# Antibody Fv variants against a Yokenella regensburgei toxin

The target is a toxin from Yokenella regensburgei.

Target sequence (residues unprefixed): MDAIFVELPPFERSRALYLSDERFRELQIVLLQNPHAGEVIQHTGGLRKLRFKDVMRGKGTHGGLRIIYYWWQQRMQFLLFTLYNKNEMTDLTKEQCQVLAQLLRQRVRGL

Starting Fv (heavy chain H:, light chain L:, each numbered sequentially): VH: QVQLVQSGAEVKKPGASVKVSCKAFGYTFTVDYIHWVRQAPGQGLEWVGWIAPGNGKTNYAQKFQGRVTMTRDTSISTAYMELSRLRSDDTAVYYCARLDIITGSLGIWGQGTMVTVSS VL: DIQMTQSPSSVSASVGDRVTIACRASESINLDLNWYQQRPGKAPQLLIYAASLLQSGVPSRFSGSGSGTDFTLTINSLQPEDFATYYCQQSRSGRFTFGGGTKLEIK

Structure prediction before any mutation:
């Protein structure tokens, strides 16, 4: 299918820390094959969290990256919100999730 | 509690170098960028650059290219900014600040380090 | 680099007044604009991020608006503690830039 990947600023900043261009391409393929691969994060308006392996920073394949995204089916767009390494943090805080949810509402309603 | 604590004031002569430290407390040092911002007496804020402590990547304002070096020691959660070939117009308070990677904003600031360059 | 222009450079106002500070970017920065308050002798403090979103703990009398190139900070019903210098800052590029500052003084 054809879809557009939109990197929101937190994703752009995080990608510089965690992903090569090649690894980012692999992530895009995973999402194109299954837009619903990530689990919905409650109380965020539909943000999803996907597990993705981080071979650049870890010693092995344990844990990995969490990719926070939204599949905007009506526009055929993946909105890529942020990512983080599970080995460096356990999970986003409730406050961080609410900031991302607010950015989603602002982005989607601002159309 | 999250905070950034900077090294003490420095007095330097023109042509010398200064290295300011910024120690992080209360969060995982490697997950957010550390920015450096300076302020000459009575003047506005001037962005110097950032370091990503997790991988050591840096980005410097063009004005400081070739004179500034930003480093870190992840074992002690400390970022450093070194400025070489000092001139009198480098006299300023130098702040470190944590970029919140989610909001793109500098939400936590160090107390500032006064660097005075005088002959 | 993206230039940020603040106006006015200073404002005289009284407690209870409404003050508006403008910030203009040399190219579109979308919503990637932050506002900071700096009291004399203190480090700056974040007020607003993403043009309009209030940082936790910031009083609701502060608000931000705008997108693209033109942005506004508004302070409703000034309080004594609001007399400080205010800076805008763009986070669109990997090289941040600050506006020149607006000093808010008691009339």
């Amino acid at each position: 299918m054809d879809a557009i990947f939109v990197e929101l600023p937190p994703f752009e900043r995080s990608r510089a820390l965690y992903l090569s261009d090649e690894r980012f391409r692999e992530l895009q393929i995973v999402l194109l094959q299954n837009p619903h691969a990530g689990e919905v994060i409650q109380h965020t308006g539909g943000l999803r969290k996907l597990r993705f392996k981080d071979v650049m920073r870890g010693k092995g394949t344990h844990g990995g990256l969490r990719i926070i995204y939204y599949w905007w089916q009506q526009r055929m767009q993946f909105l890529l919100f942020t990512l983080y390494n599970k080995n460096e943090m356990t999970d986003l805080t409730k406050e961080q999730c609410q900031v991302l949810a607010q950015l989603l509402r602002q982005r989607v309603r601002g159309l | 509690q999250v905070q950034l604590v900077q090294s003490g004031a420095e007095v330097k002569k023109p042509g010398a170098s200064v290295k300011v430290s910024c120690k992080a407390f209360g969060y995982t040092f490697t997950v957010d960028y550390i920015h450096w911002v300076r302020q000459a007496p009575g003047q506005g804020l001037e962005w110097v650059g950032w370091i990503a402590p997790g991988n050591g990547k840096t980005n410097y304002a063009q004005k400081f290219q070739g004179r500034v070096t930003m480093t870190r020691d992840t074992s002690i959660s400390t970022a450093y900014m070194e400025l070489s070939r000092l001139r009198s117009d480098d006299t300023a308070v130098y702040y470190c600040a944590r970029l919140d990677i989610i909001t793109g904003s500098l939400g936590i600031w160090g107390q500032g380090t006064m660097v005075t360059v005088s002959s | 680099d993206i230039q940020m222009t603040q106006s006015p450079s200073s404002v005289s106002a009284s407690v209870g007044d409404r003050v508006t500070i403008a910030c203009r970017a040399s190219e579109s920065i979308n919503l990637d604009l932050n506002w900071y308050q700096q009291r004399p002798g203190k480090a700056p403090q974040l007020l607003i991020y993403a043009a309009s979103l209030l940082q936790s703990g910031v009083p609701s009398r502060f608000s931000g608006s705008g997108s693209g190139t033109d942005f506004t900070l508004t302070i409703n019903s000034l309080q004594p503690e609001d007399f400080a210098t205010y800076y805008c800052q763009q986070s669109r590029s990997g090289r941040f830039t600050f506006g020149g500052g607006t000093k808010l003084e008691i009339k």

All structures and binding effects here are computed rather than measured, and may be mistaken.

## Candidate 1: L:L53I

L:L53, in CDR-L2 of the starting design, grazes target Q102. With isoleucine there, predicted affinity falls sharply, and the start remains the running best. The complex cannot be modelled reliably, so contacts do not explain the cost of this conservative mutation.

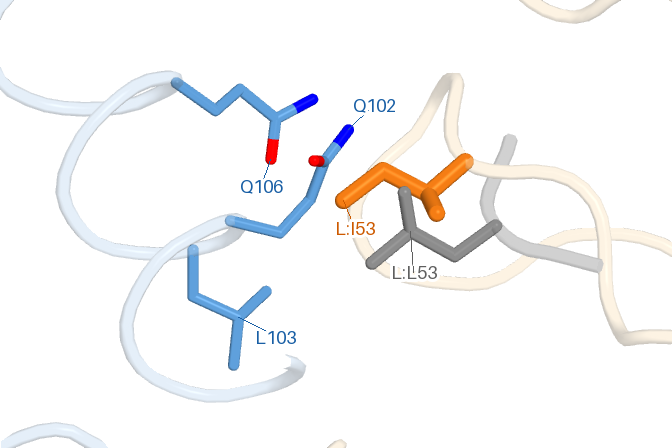
L:L53I near Q102, L103 and Q106, with the old side chain in gray, the new one in orange and target residues in blue. Here and below, any dashes link polar atoms that lie close in one sampled model; the text follows the consensus of the predictions, so the two can differ.

## Candidate 2: H:T103I/L:L53D

H:T103 in CDR-H3 rests against V99, while L:L53 lies at the edge of Q102. The double mutant is predicted to bind much worse than the start and is dropped. No dependable binding geometry emerges. Either the lost hydroxyl or the added charge could be responsible.

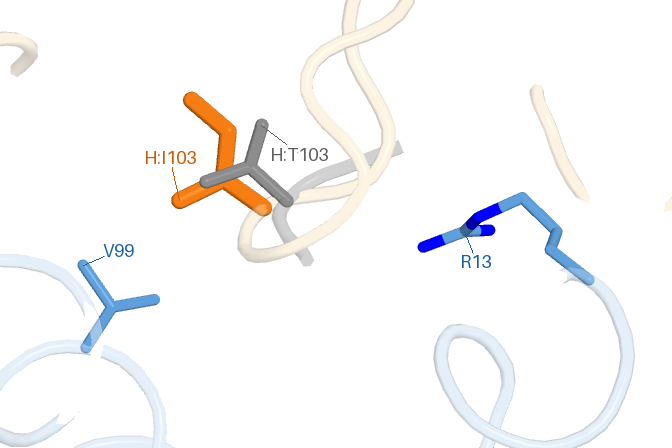
H:T103I with R13 and V99, the variant overlaid on the earlier design's pose.

## Candidate 3: H:G54R

H:G54 in CDR-H2 makes only marginal contact with R57. Predicted affinity rises greatly with arginine, and this candidate becomes the running best. H:R54 lies against L17 and Y18, hydrogen-bonds to Y18 and forms a salt bridge with E88. Arginine probably suits this site because its aliphatic stem covers hydrophobic surface while its charged tip reaches polar partners.

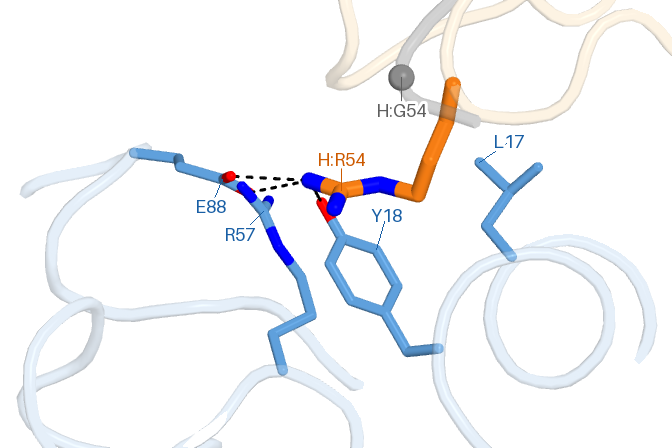
H:G54R with target L17, Y18, R57 and E88.

## Candidate 4: H:T28I/H:Y33R

In CDR-H1, H:T28 contacts E88, and H:Y33 sits against R13 and L17 while hydrogen-bonding to the R13 backbone. Mutating both makes predicted affinity fall steeply, so neither change is kept. H:I28 still meets E88, but H:R33 only brushes R13. H:R54 loses its L17 contact and Y18 hydrogen bond, although the H:I102 backbone gains a bond to R13. Replacing an aromatic ring with a positive charge beside R13 is the likelier cause, but is not tested alone.

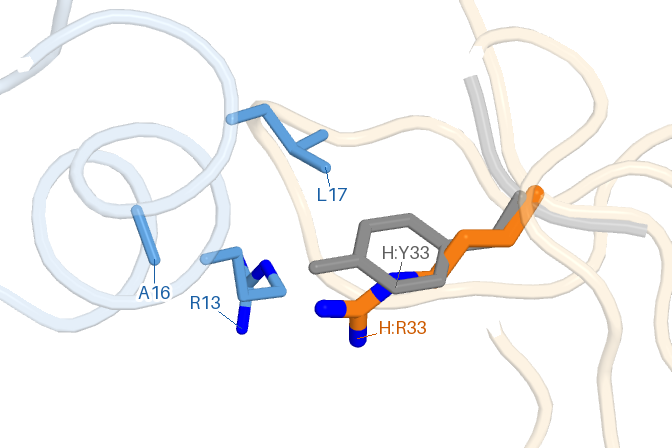
H:Y33R with target R13, A16 and L17.

## Candidate 5: H:N55S

H:N55 in CDR-H2 lightly touches A16 and L17. The serine variant is predicted to bind worse, and asparagine stays. H:S55 has no persistent target contact, and neighbouring H:R54 comes away from L17, while the H:I102 backbone gains a hydrogen bond to R13. Asparagine may matter chiefly by helping to position the arginine.

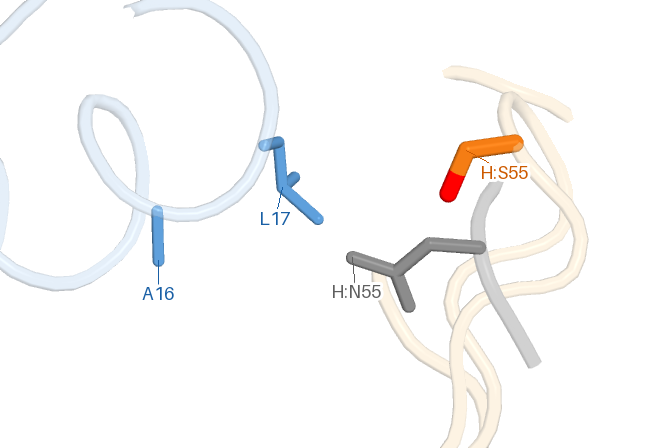
H:N55S beside target A16 and L17.

## Candidate 6: L:L53I

In the running best, which carries H:G54R, L:L53 lies against Q98, V99 and Q102. Isoleucine this time leaves predicted affinity about the same and is not adopted. L:I53 retains only Q102, while H:I102 parts from T82 and H:T103 from V99. The contrast with candidate 1 suggests that anchoring by H:R54 makes the altered branching tolerable.

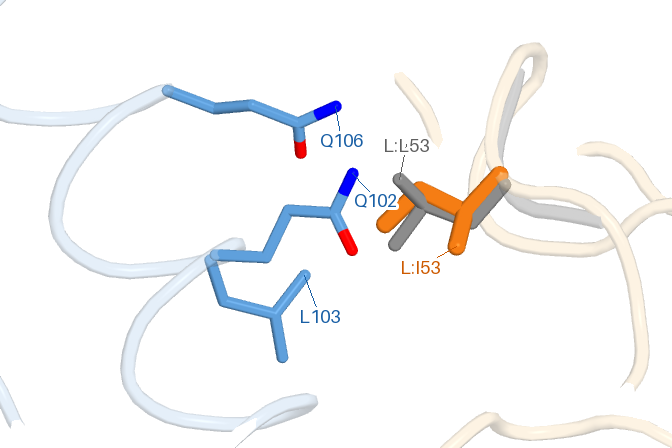
L:L53I with Q102, L103 and Q106, the old binder overlaid on the new pose.

## Candidate 7: H:V31H

H:V31 in CDR-H1 leans on E88. Histidine brings a large fall in predicted affinity, so valine is retained. H:H31 hydrogen-bonds to T90, Q96 and the D91 backbone and contacts L92 and T93, but the Fv shifts. H:Y33 and H:R54 both leave L17 and find new polar partners, and H:Y33 loses its bond to the R13 backbone. The new hydrogen bonds apparently cannot repay the disruption around L17.

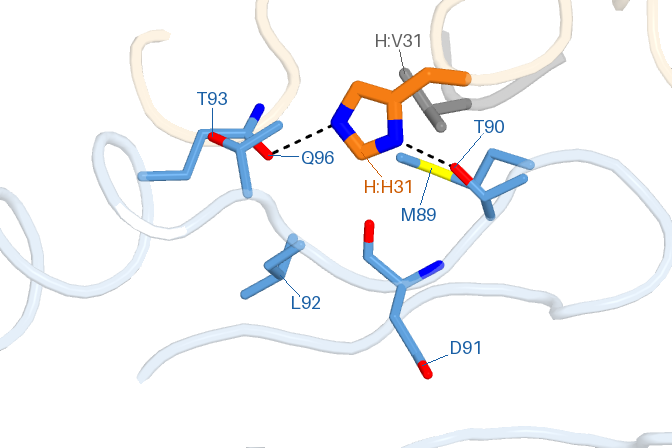
H:V31H with target M89 through T93 and Q96, the old binder overlaid on the new pose.

## Candidate 8: H:G104Q

H:G104 in CDR-H3 just reaches R13. Predicted affinity falls with glutamine, and the running best stands. H:Q104 contacts P9, P10 and R13 and hydrogen-bonds to R13. Bonds also form from the L:R92 and L:S93 backbones to R13, and from H:R54 to the L17 backbone. However, H:R54 loses its bond to Y18, and the H:I101 backbone its bond to R13. These losses, or strain from replacing a loop glycine, may outweigh the gains.

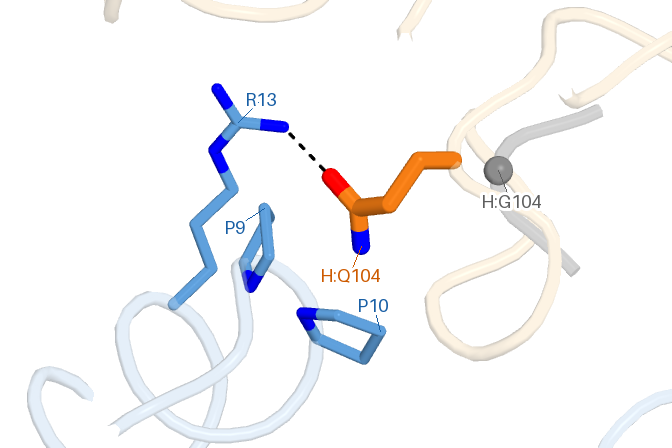
H:G104Q with target P9, P10 and R13.

## Candidate 9: H:Y33F/H:I101L

H:Y33 contacts R13 and L17 and bonds to the R13 backbone. H:I101 in CDR-H3 contacts R13, S14 and L17, and its own backbone bonds to R13. This candidate is predicted to bind worse and is set aside. H:F33, lacking the hydroxyl, keeps only L17, while H:L101 touches P10 instead of its former partners. Both mutations weaken contact with R13, so either may contribute.

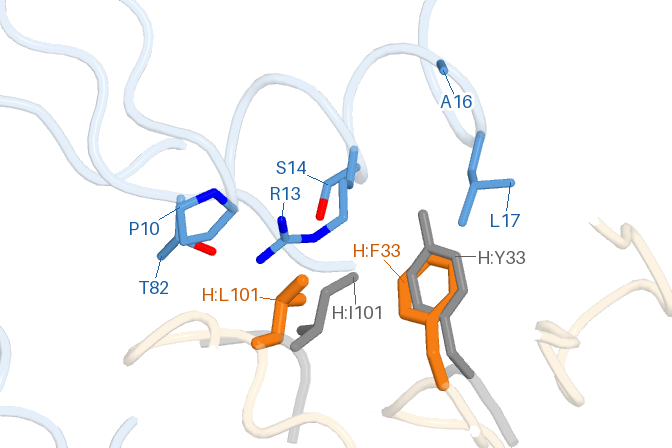
H:Y33F/H:I101L with target P10, R13, S14, A16, L17 and T82.

## Candidate 10: H:I101D/H:T103L

Within CDR-H3, H:I101 lies along R13, S14 and L17, and H:T103 against Q96 and V99. Predicted affinity falls markedly, and the pair is discarded. H:D101 keeps the backbone bond to R13, adds a salt bridge to it, bonds to S14 and touches P10. H:L103 contacts E95, Q96 and V99. These contacts do not explain the loss, though burying a carboxylate or fitting a larger residue at H:103 could be costly.

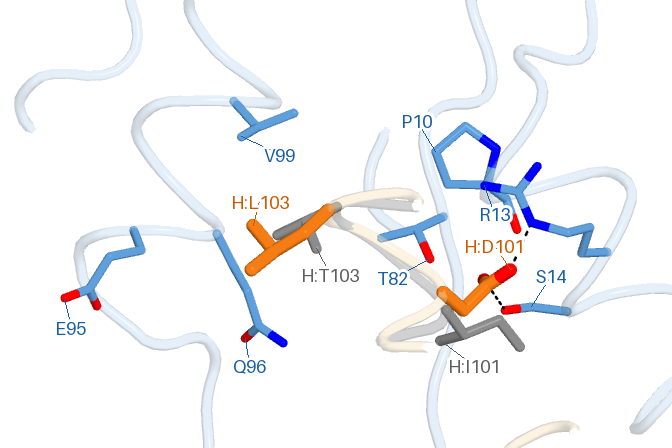
H:I101D/H:T103L with target P10, R13, S14, T82, E95, Q96 and V99.

## Candidate 11: H:L99H/H:I102T

Also in CDR-H3, H:L99 skims R13, and H:I102 nestles against T82, Q96 and L100. The variant is predicted to bind far worse and is not carried forward. Its placement on the target is uncertain. Both mutations make hydrophobic positions more polar, which may undermine the loop's shape or its fit near L100.

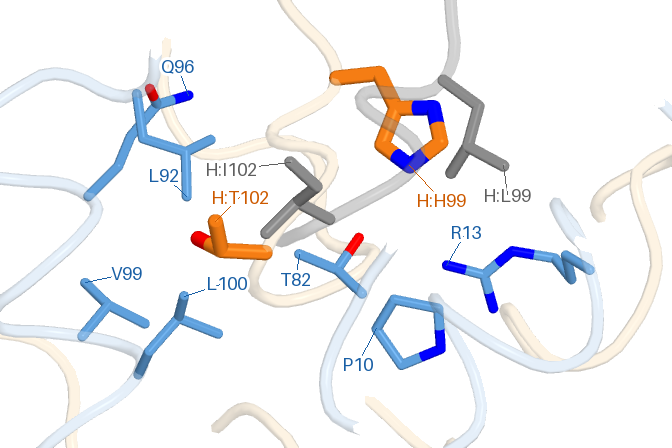
H:L99H/H:I102T with target P10, R13, T82, L92, Q96, V99 and L100.

## Candidate 12: H:T103H

H:T103 meets the target helix at Q96 and V99. With histidine as the sole mutation, predicted affinity falls sharply, and threonine stays. H:H103 merely grazes R13, and the Fv moves. CDR-H1 gains contacts with T90, T93 and Y18, but H:Y33 and H:R54 lose L17, and H:Y33 no longer bonds to the R13 backbone. The ring is probably too bulky for the original arrangement.

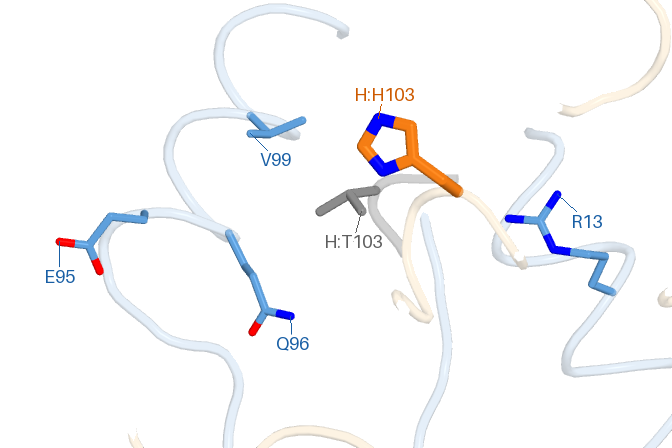
H:T103H with target R13, E95, Q96 and V99.

## Candidate 13: H:R54V

H:R54 engages L17, Y18 and E88. The valine variant is predicted to bind worse, so arginine remains. H:V54 keeps only the L17 contact. Elsewhere, CDR-L2 gains contacts with Q106, while H:T103 and L:L53 lose V99. Hydrophobic contact with L17 thus seems insufficient to replace arginine's reach to Y18 and E88.

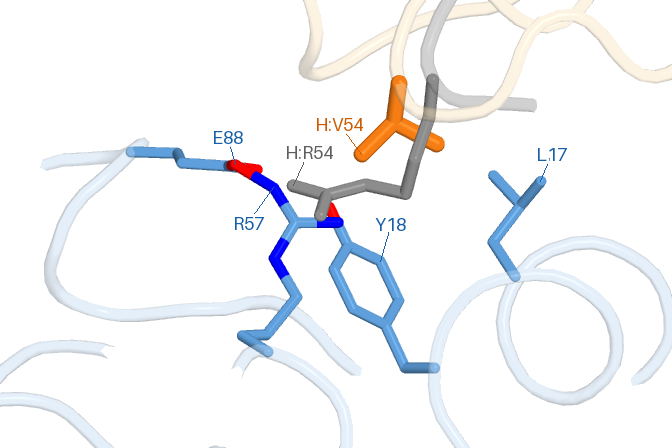
H:R54V with target L17, Y18, R57 and E88.

## Candidate 14: L:G94D

L:G94 in CDR-L3 has no consistent contact with the target. Predicted affinity rises with aspartate, which joins H:G54R in the running best. L:D94 makes no stable contact either, and H:I101 loses S14, so direct contacts leave the gain unexplained. A less flexible loop or longer-range attraction to R13 is possible.

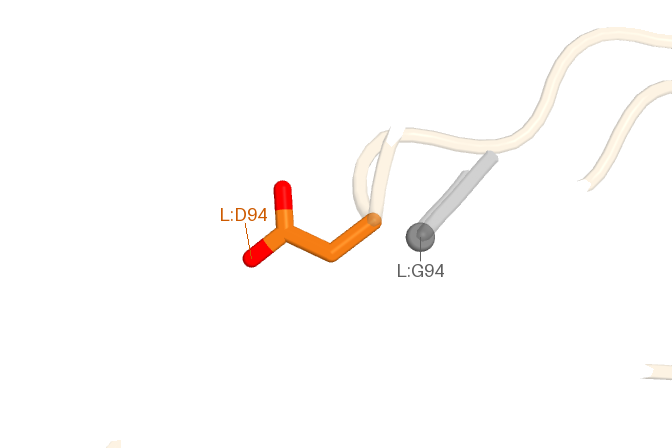
L:G94D, with no target residue near enough to be drawn.

## Candidate 15: H:D32L/L:S91Y

H:D32 in CDR-H1 has a glancing contact with L17, as does L:S91 in CDR-L3 with R13. The double mutant is predicted to bind better and becomes the running best. H:L32 has no lasting target contact, whereas L:Y91 rests on P9 and bonds to R13 through its backbone. L:D32 also reaches P9. H:I101 trades its P10 contact and backbone bond to R13 for an M89 contact and a backbone bond to T82. Aromatic packing against proline is a plausible benefit, but removing the charge at H:32 may also help.

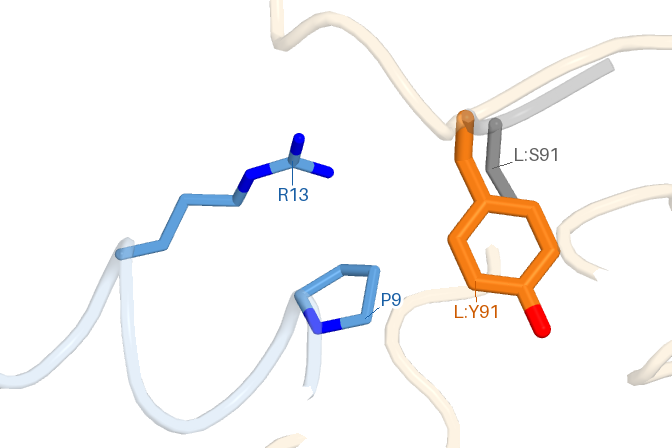
L:S91Y with target P9 and R13.

## Candidate 16: H:Y33M/L:D94Y

H:Y33 still contacts R13 and L17 and bonds to the R13 backbone, and L:D94 now lies against R13 too. Predicted affinity falls when both are replaced, leaving the running best unchanged. H:M33 scarcely reaches R13 and L17, while L:Y94 maintains contact with R13. The loss could reflect the missing ring and hydroxyl at H:33, the missing negative charge at L:94, or both.

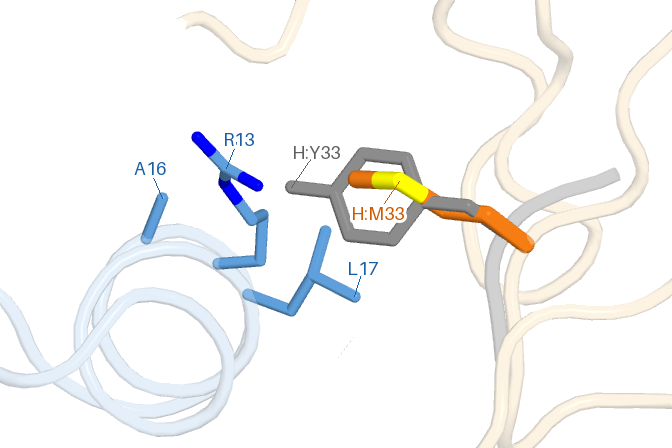
H:Y33M with target R13, A16 and L17.

## Candidate 17: H:T103D

In the running best, H:T103 now only brushes P10 and V99. The aspartate variant is predicted to bind about equally well and is not adopted. H:D103 makes the same faint contacts, suggesting that this arrangement accommodates a small polar residue, even a charged one.

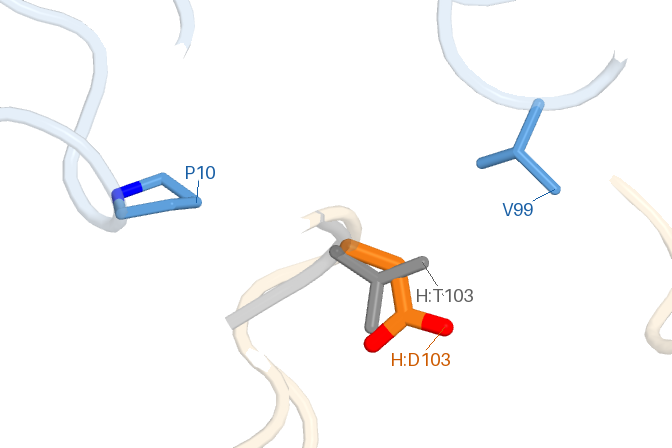
H:T103D with target P10 and V99.

## The final design and what the predictions favor

The best design overall is candidate 15, which carries H:D32L/H:G54R/L:S91Y/L:G94D. It is predicted to bind far better than the start, and its interface is modelled with confidence.

Final sequence: VH: QVQLVQSGAEVKKPGASVKVSCKAFGYTFTVLYIHWVRQAPGQGLEWVGWIAPRNGKTNYAQKFQGRVTMTRDTSISTAYMELSRLRSDDTAVYYCARLDIITGSLGIWGQGTMVTVSS VL: DIQMTQSPSSVSASVGDRVTIACRASESINLDLNWYQQRPGKAPQLLIYAASLLQSGVPSRFSGSGSGTDFTLTINSLQPEDFATYYCQQYRSDRFTFGGGTKLEIK

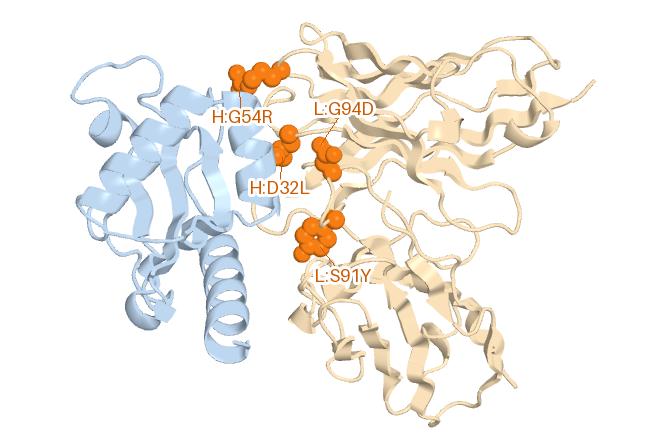
The whole final complex, with the target in pale blue, the binder in pale orange and side chains that differ from the start as orange spheres.

Around target L17, Y18 and E88, the predictions favor a long, positively charged side chain at H:54, where arginine gives the clearest single gain. Asparagine at H:55 and compact valine at H:31 appear to support this arrangement. Tyrosine at H:33 supplies a ring for R13 and L17 and a hydroxyl for the R13 backbone. Every candidate replacing it loses predicted affinity, although each also carries another mutation.

Across T82, M89 and the helix from Q96 to R107, the favored design uses hydrophobic H:I101, H:I102, L:L31, L:Y49 and L:L53. Hydrogen bonds from CDR-L2 to Q106 and a salt bridge from L:D32 to R107 complete this surface. Near P9 and R13, the predictions favor acidic L:D94 and aromatic L:Y91, the latter assessed only together with H:D32L.

The predictions favor keeping H:103 small and polar and H:104 as glycine. They argue against bulky histidine at H:31 or H:103 and, on the weaker evidence of paired mutations, against polar replacements at H:99, H:101 and H:102. Additional hydrogen bonds bring no predicted benefit in these candidates when H:Y33 or H:R54 loses its hold on R13, L17 or Y18.